Interviewer: The target is formate dehydrogenase from Ornithinimicrobiaceae, possibly a single domain: MGEDIARAMAHHPPQRAAEEIATHIRKFWDPRMRSSIVGRVEAGEPMDDLLRAGVQLYRQGEIDRAEVAEPSGG

The starting binder is a nanobody, numbered sequentially rather than by an antibody scheme: QWQLVESGGGLVQAGGSLRLSCTASGFTRRAAFMGWYRQTAGNEREWVALILILISTLYADSVKGRFTISRDNAKNTVYLQMNSLKPEDTAVYYCTAIILNSRTDRLGNYWGQGTPVTVSS

Folding the sequences together gives this model.
Amino acid sequence: MGEDIARAMAHHPPQRAAEEIATHIRKFWDPRMRSSIVGRVEAGEPMDDLLRAGVQLYRQGEIDRAEVAEPSGG
Amino acid sequence: QWQLVESGGGLVQAGGSLRLSCTASGFTRRAAFMGWYRQTAGNEREWVALILILISTLYADSVKGRFTISRDNAKNTVYLQMNSLKPEDTAVYYCTAIILNSRTDRLGNYWGQGTPVTVSS
């Protein structure tokens, strides 16, 4: 699924493909699948470059939301 | 108020090399991507290379193997090493920082002023 999106988006701006992949993971993957793909990226497993970027963008979005929900003070 | 300052452009013969630099300032959070687009007269800006916070890199097919993007987070600087330059690489090169709006999941671009690169045959 993620690799299929990356392939379909190959002729568009790459951040757009990463954005679509991140959105798809957030909306349609269950928590176990999300944890698995994040773990594979963090372990450095080979994968499609756009898929990796999409997973990393998904991860960044989750970190940003956690910072809003749990502000460290300021 | 993001500021992106490019440098390193110029005139070079085909087969030569240039190194572009882009320093970001005036922001309090990290960009999801930083990198380079380029533009020839009468055309839309086209993607060249992007780098994510986690050092993942993305390249346009036309530059793979010839261009290398890298990041120095301590200096908030992104570099584009351009080797084996061809006349078709002639363009104005724009640095970009791409910010994720986590509320909307949308990306937005900030742009530098551009640095011209001319590759002569």
């Amino acid at each position: 699924m993620g690799e299929d999106i990356a392939r379909a988006m190959a002729h568009h701006p790459p951040q757009r493909a990463a954005e679509e992949i991140a959105t798809h993971i957030r909306k349609f993957w269950d928590p176990r699948m999300r944890s698995s793909i994040v773990g594979r990226v963090e372990a450095g497993e080979p994968m499609d470059d756009l898929l990796r970027a999409g997973v990393q963008l998904y991860r960044q979005g989750e970190i940003d939301r956690a910072e809003v929900a749990e502000p460290s003070g300021g | 108020q993001w500021q992106l300052v490019e440098s390193g452009g110029g005139l070079v013969q085909a087969g030569g090399s240039l190194r572009l630099s882009c320093t970001a300032s005036g922001f309090t959070r990290r960009a999801a991507f930083m990198g380079w687009y380029r533009q020839t007269a009468g055309n839309e800006r086209e993607w060249v290379a992007l780098i994510l916070i986690l050092i993942s890199t993305l390249y346009a097919d036309s530059v793979k193997g010839r261009f290398t993007i890298s990041r120095d987070n301590a200096k908030n600087t992104v570099y584009l090493q351009m080797n084996s330059l061809k006349p078709e690489d002639t363009a104005v090169y724009y640095c970009t920082a791409i910010i994720l709006n986590s509320r909307t999941d949308r990306l937005g671009n900030y742009w530098g002023q551009g640095t011209p690169v001319t590759v002569s045959s």

Where do they meet?

Designer: On a helical surface of the target, including P14, Q15, E19, R26 and much of the stretch from D49 to R65. The binder uses all three CDR loops, plus framework residues Y37 and W47. All structures and outcomes here are computed, not measured.

Interviewer: Call the best design so far the template. How do you categorise S102->D, in CDR3, where serine's backbone hydrogen-bonds to target R65?

Designer: Strongly affinity-reducing, by prediction, with no reliable pose. Aspartate might seem to suit an arginine, but target D64 is also close and may repel it.

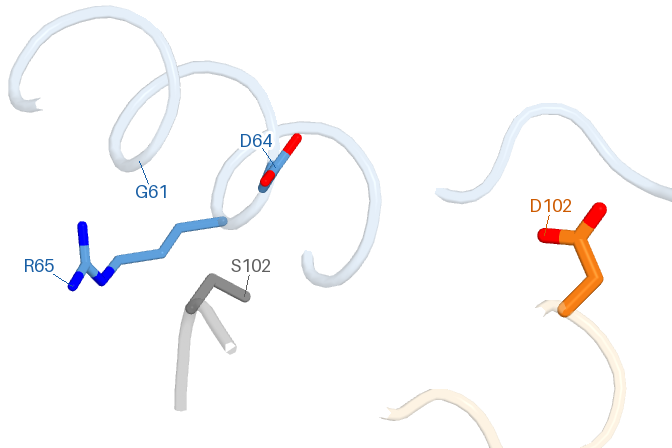
S102->D overlaid on the template's pose near target G61, D64 and R65, with the old side chain gray, the new orange and target residues blue. Only one of the repeated predictions is pictured each time, with dashes for its possible hydrogen bonds; a bond that most other predictions lack is treated as absent in the text.

Interviewer: What is the net effect of D105->N + R106->G? In CDR3, D105 forms salt bridges with target R26 and R65, while R106 grazes target E19.

Designer: A large predicted loss, leaving the binder's placement uncertain. Asparagine cannot form salt bridges and glycine may loosen the loop; either could be responsible.

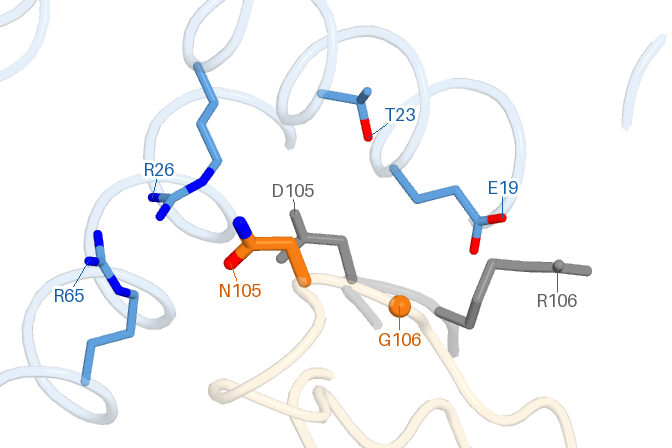
D105->N + R106->G beside target E19, T23, R26 and R65.

Interviewer: Suppose I order D105->P, replacing that same aspartate alone. Better or worse?

Designer: Much worse, the prediction says, and no dependable pose emerges. Proline removes the charge and restricts the backbone, possibly distorting CDR3.

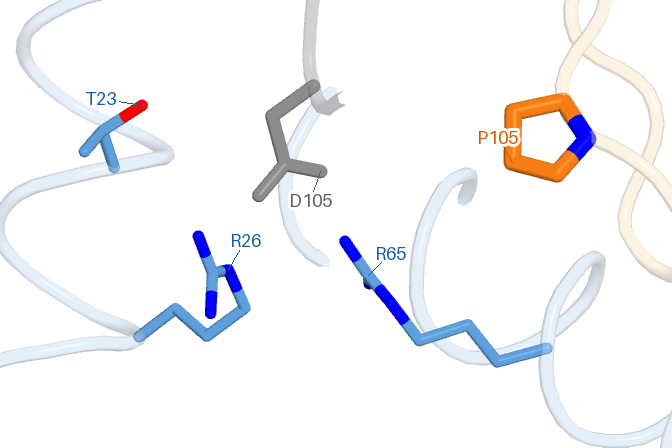
D105->P overlaid on the template's pose near target T23, R26 and R65.

Interviewer: How would you class L100->T + L107->K? Both CDR3 leucines contact target L57, and L107 also meets target Q15 and E19.

Designer: Affinity-reducing, as modelled. The new contacts are unclear, but two polar replacements probably cover the target's leucine poorly.

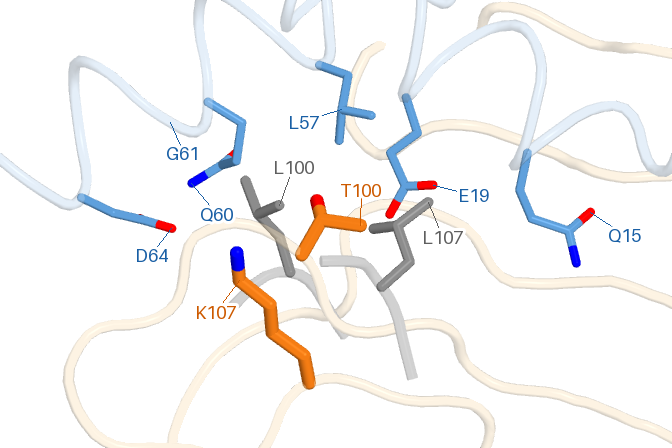
L100->T + L107->K overlaid on the template's pose near target Q15, E19, L57 and Q60.

Interviewer: In CDR2, L54 rests against target Q56. What does L54->P do overall?

Designer: It gives a net loss in predicted binding, without a settled pose. Proline may bend the loop unfavorably.

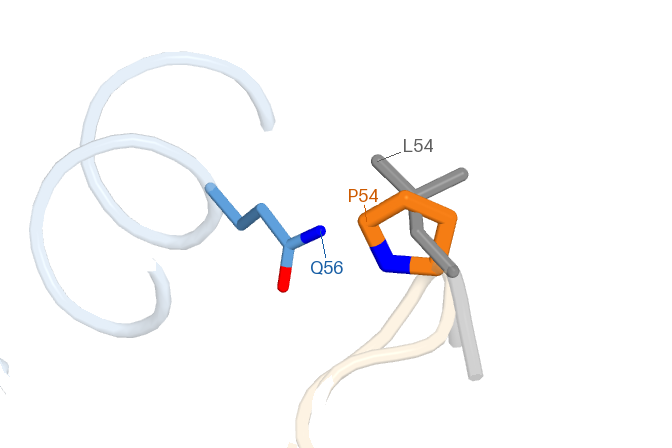
L54->P overlaid on the template's pose beside target Q56.

Interviewer: Is F33->Y + L54->T worth ordering? It replaces that leucine again, plus the CDR1 phenylalanine lying against target Q15 and L57.

Designer: Expected binding drops sharply, and the binder cannot be placed reliably. Tyrosine's hydroxyl may fit badly in a packed spot, though threonine could contribute too.

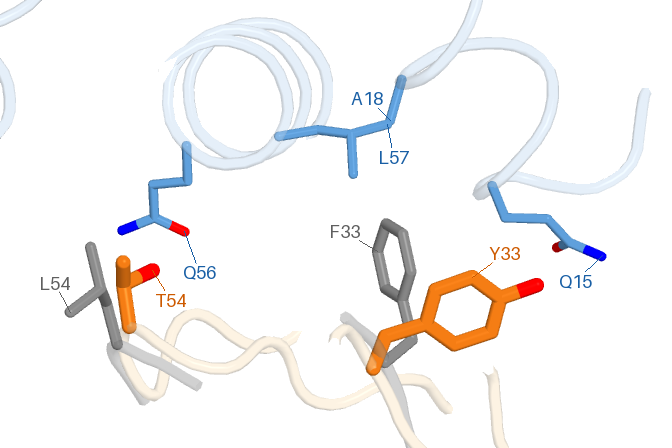
F33->Y + L54->T overlaid on the template's pose near target Q15, A18, Q56 and L57.

Interviewer: Categorise S102->A + L107->S. The serine's backbone bonds to target R65; the leucine lies across target Q15, E19 and L57.

Designer: Predicted to reduce affinity, with no trustworthy pose. Alanine can still make a backbone bond, so I suspect the lost leucine bulk, but this round doesn't separate them.

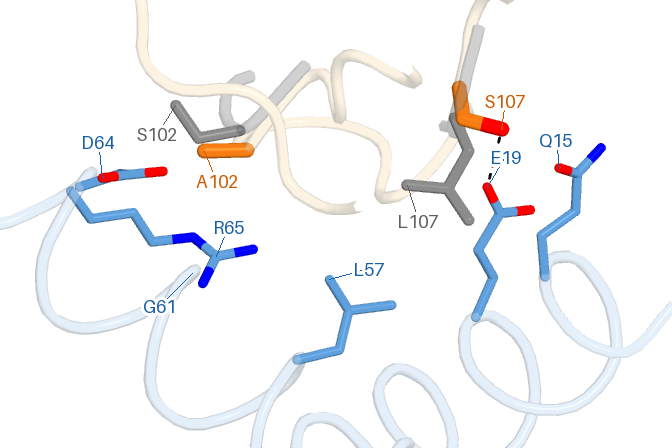
S102->A + L107->S near target Q15, E19, L57 and R65.

Interviewer: Back at the leucine touching target Q56, what is the net effect of L54->V?

Designer: Essentially none is predicted, so the template stays. Valine also packs against Q56, suggesting that a smaller hydrophobic side chain suffices.

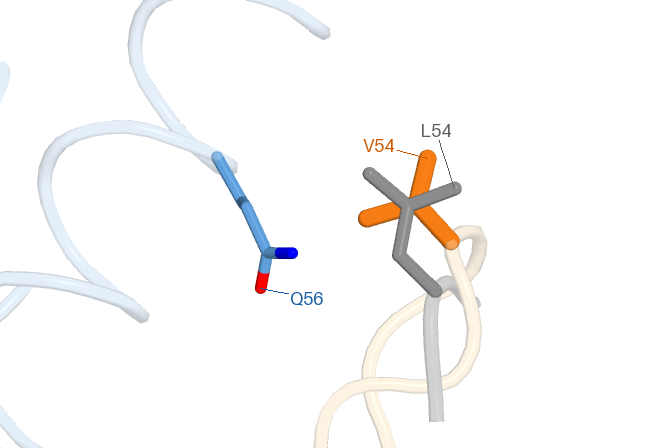
L54->V beside target Q56.

Interviewer: The binder's L50, in CDR2, only brushes target P14 and Q15. Would L50->M bind better or worse?

Designer: Worse, as computed, and the pose is uncertain. Such light contact doesn't explain it; perhaps leucine supports neighbouring binder side chains.

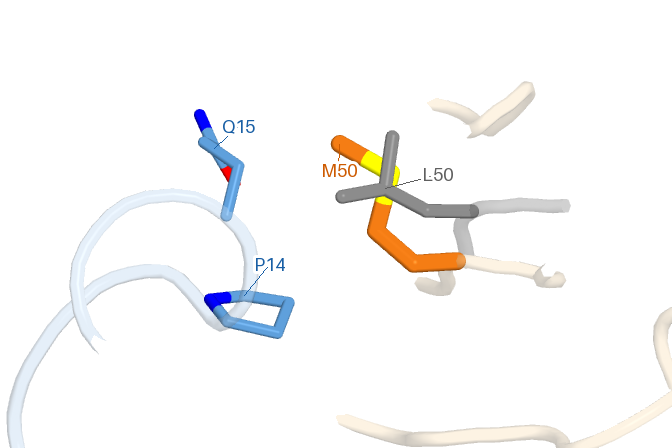
Binder L50->M beside target P14 and Q15.

Interviewer: Where does L100->V fall, changing a CDR3 contact with target L57?

Designer: Strongly affinity-reducing in the prediction, with no clear placement. Valine is hydrophobic but shorter and branched nearer the backbone, so reach and shape probably matter.

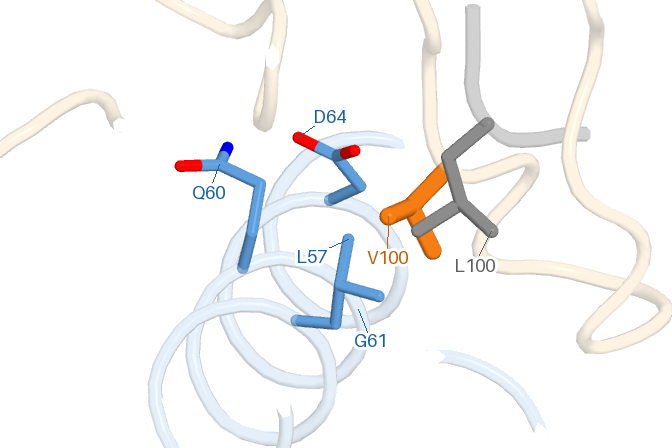
L100->V near target L57, Q60, G61 and D64.

Interviewer: R30 in CDR1 and I53 in CDR2 make at most glancing contact with target Q60. What comes of R30->P + I53->V?

Designer: A net loss in modelled binding, and no convincing pose. The contacts offer little explanation, although proline might reshape CDR1.

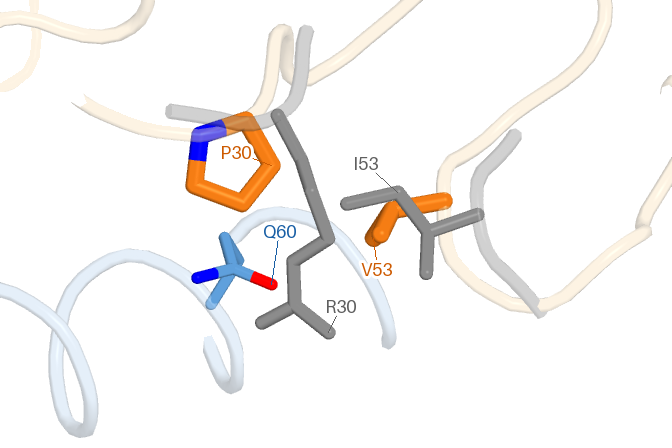
R30->P + I53->V near target Q60.

Interviewer: The template is still the starting design. Should I order D105->L, replacing the aspartate paired with target R26 and R65?

Designer: Predicted binding improves, and this becomes the template. L105 packs against target A22 and R26. The backbones of binder S102 and R103 now hydrogen-bond to R26, and S102 meets target G61. Meanwhile S102 loses its bond to target R65, and binder F33 its packing with target Q15 and L57. Leucine probably suits the alanine and the arginine's hydrocarbon stem, offering packing that asparagine and proline cannot.

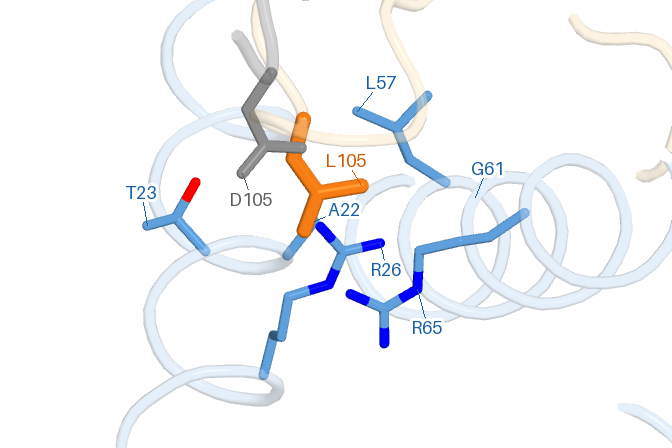
D105->L with target A22, T23, R26, L57, G61 and R65.

Interviewer: How do you categorise A31->P + I53->S, in CDR1 and CDR2? Neither old residue touches the target consistently in this template.

Designer: Affinity-enhancing, by prediction, and both changes carry forward. P31 makes no steady contact and S53 only skims target Q56, so contacts hardly explain it. Proline may stiffen CDR1, or serine may suit an exposed position better.

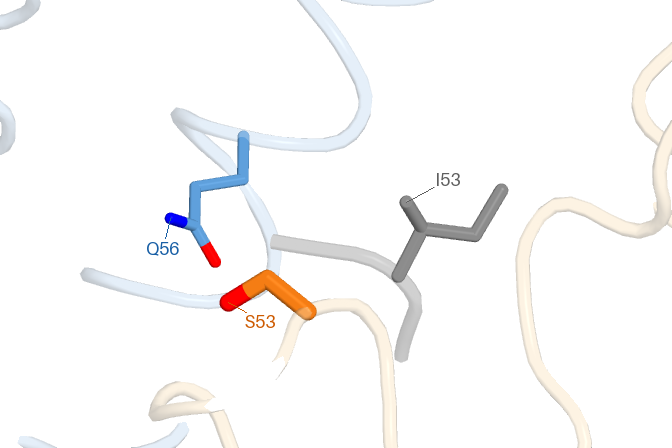
I53->S beside target Q56.

Interviewer: What is the net result of L58->E? This CDR2 leucine sits against target D49 and L50.

Designer: A large computed loss. The binder adopts a different pose, where E58 touches target H12 and forms a salt bridge with target R16. Glutamate is probably unwelcome beside an aspartate and a leucine, and a new salt bridge need not mean a better interface.

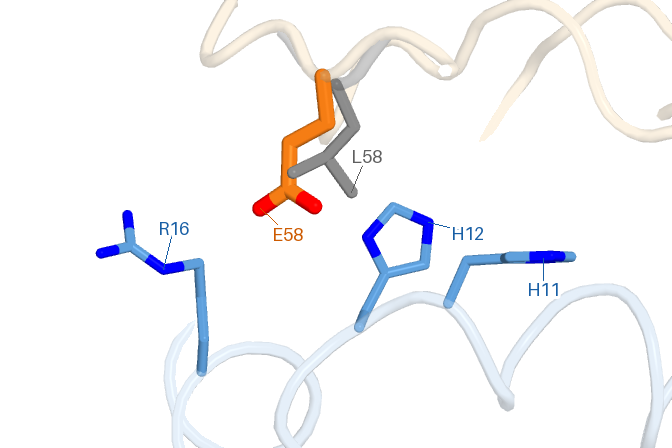
L58->E near target H11, H12 and R16, with the old binder overlaid on the new pose.

Interviewer: Would A32->S + R106->S be a better order than the template? A32, in CDR1, grazes target L57, and R106 now forms a salt bridge with target E19.

Designer: Far worse; expected binding drops, with no reliable pose. Losing the bridge is a plausible cause, though added polarity near target L57 could also hurt.

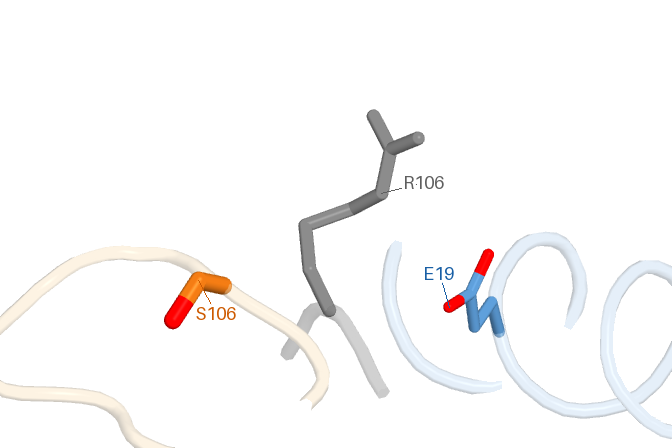
R106->S overlaid on the template's pose beside target E19.

Interviewer: And the category for I55->Q, at a CDR2 position without lasting target contact?

Designer: Affinity-enhancing, as modelled, so it joins the template. Q55 has no steady contact either, but binder F33 and L52 gain packing against target L57, and binder S53 hydrogen-bonds to target Q60. The effect looks indirect: a polar residue facing solvent may help the loop settle.

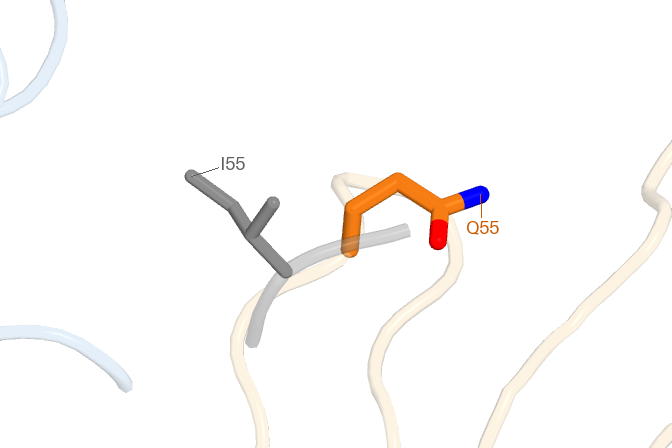
I55->Q, with no target residue close enough to draw.

Interviewer: Which design ranks best overall?

Designer: The one carrying A31->P + I53->S + I55->Q + D105->L. Its predicted binding is far better than the starting design's, and its interface is modelled with confidence: QWQLVESGGGLVQAGGSLRLSCTASGFTRRPAFMGWYRQTAGNEREWVALILSLQSTLYADSVKGRFTISRDNAKNTVYLQMNSLKPEDTAVYYCTAIILNSRTLRLGNYWGQGTPVTVSS

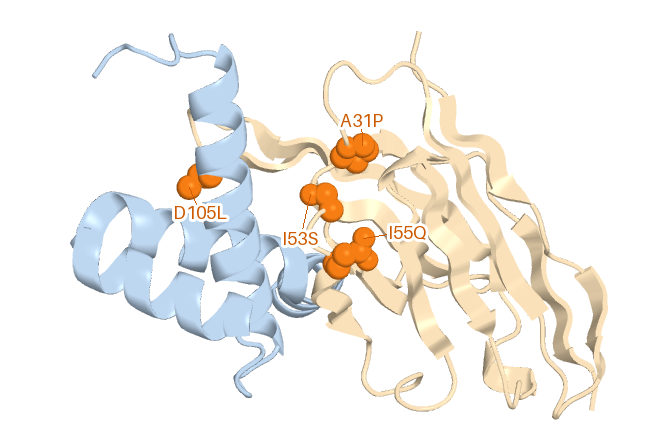
The whole final complex, target pale blue and binder pale orange, with side chains differing from the start as orange spheres.

Interviewer: So what does this target want from a binder?

Designer: The predictions favor hydrophobic cover for target L57, supplied by binder F33, L52, L100 and L107. They also favor leucine at binder 105, against target A22, T23 and R26, and at binder 58, against target D49, L50 and A53. Binder W47 covers target P14, while binder 54, beside target Q56, accepts leucine or valine in the starting design.

Polar contacts complete the interface. Binder Y37 and N109 hydrogen-bond to target Q15, binder S53 to target Q60, and binder R29 pairs with target D64. The CDR3 backbone bonds to target R26 and E19. Away from the contacts, glutamine is favored at binder 55, and proline at 31 is supported only together with S53.

In the binder, the predictions argue against acidic residues at 58 or 102, proline at 54 or 105, methionine at 50 and valine at 100. Replacing R106 or making L107 polar also looks risky, though that evidence comes only from paired changes.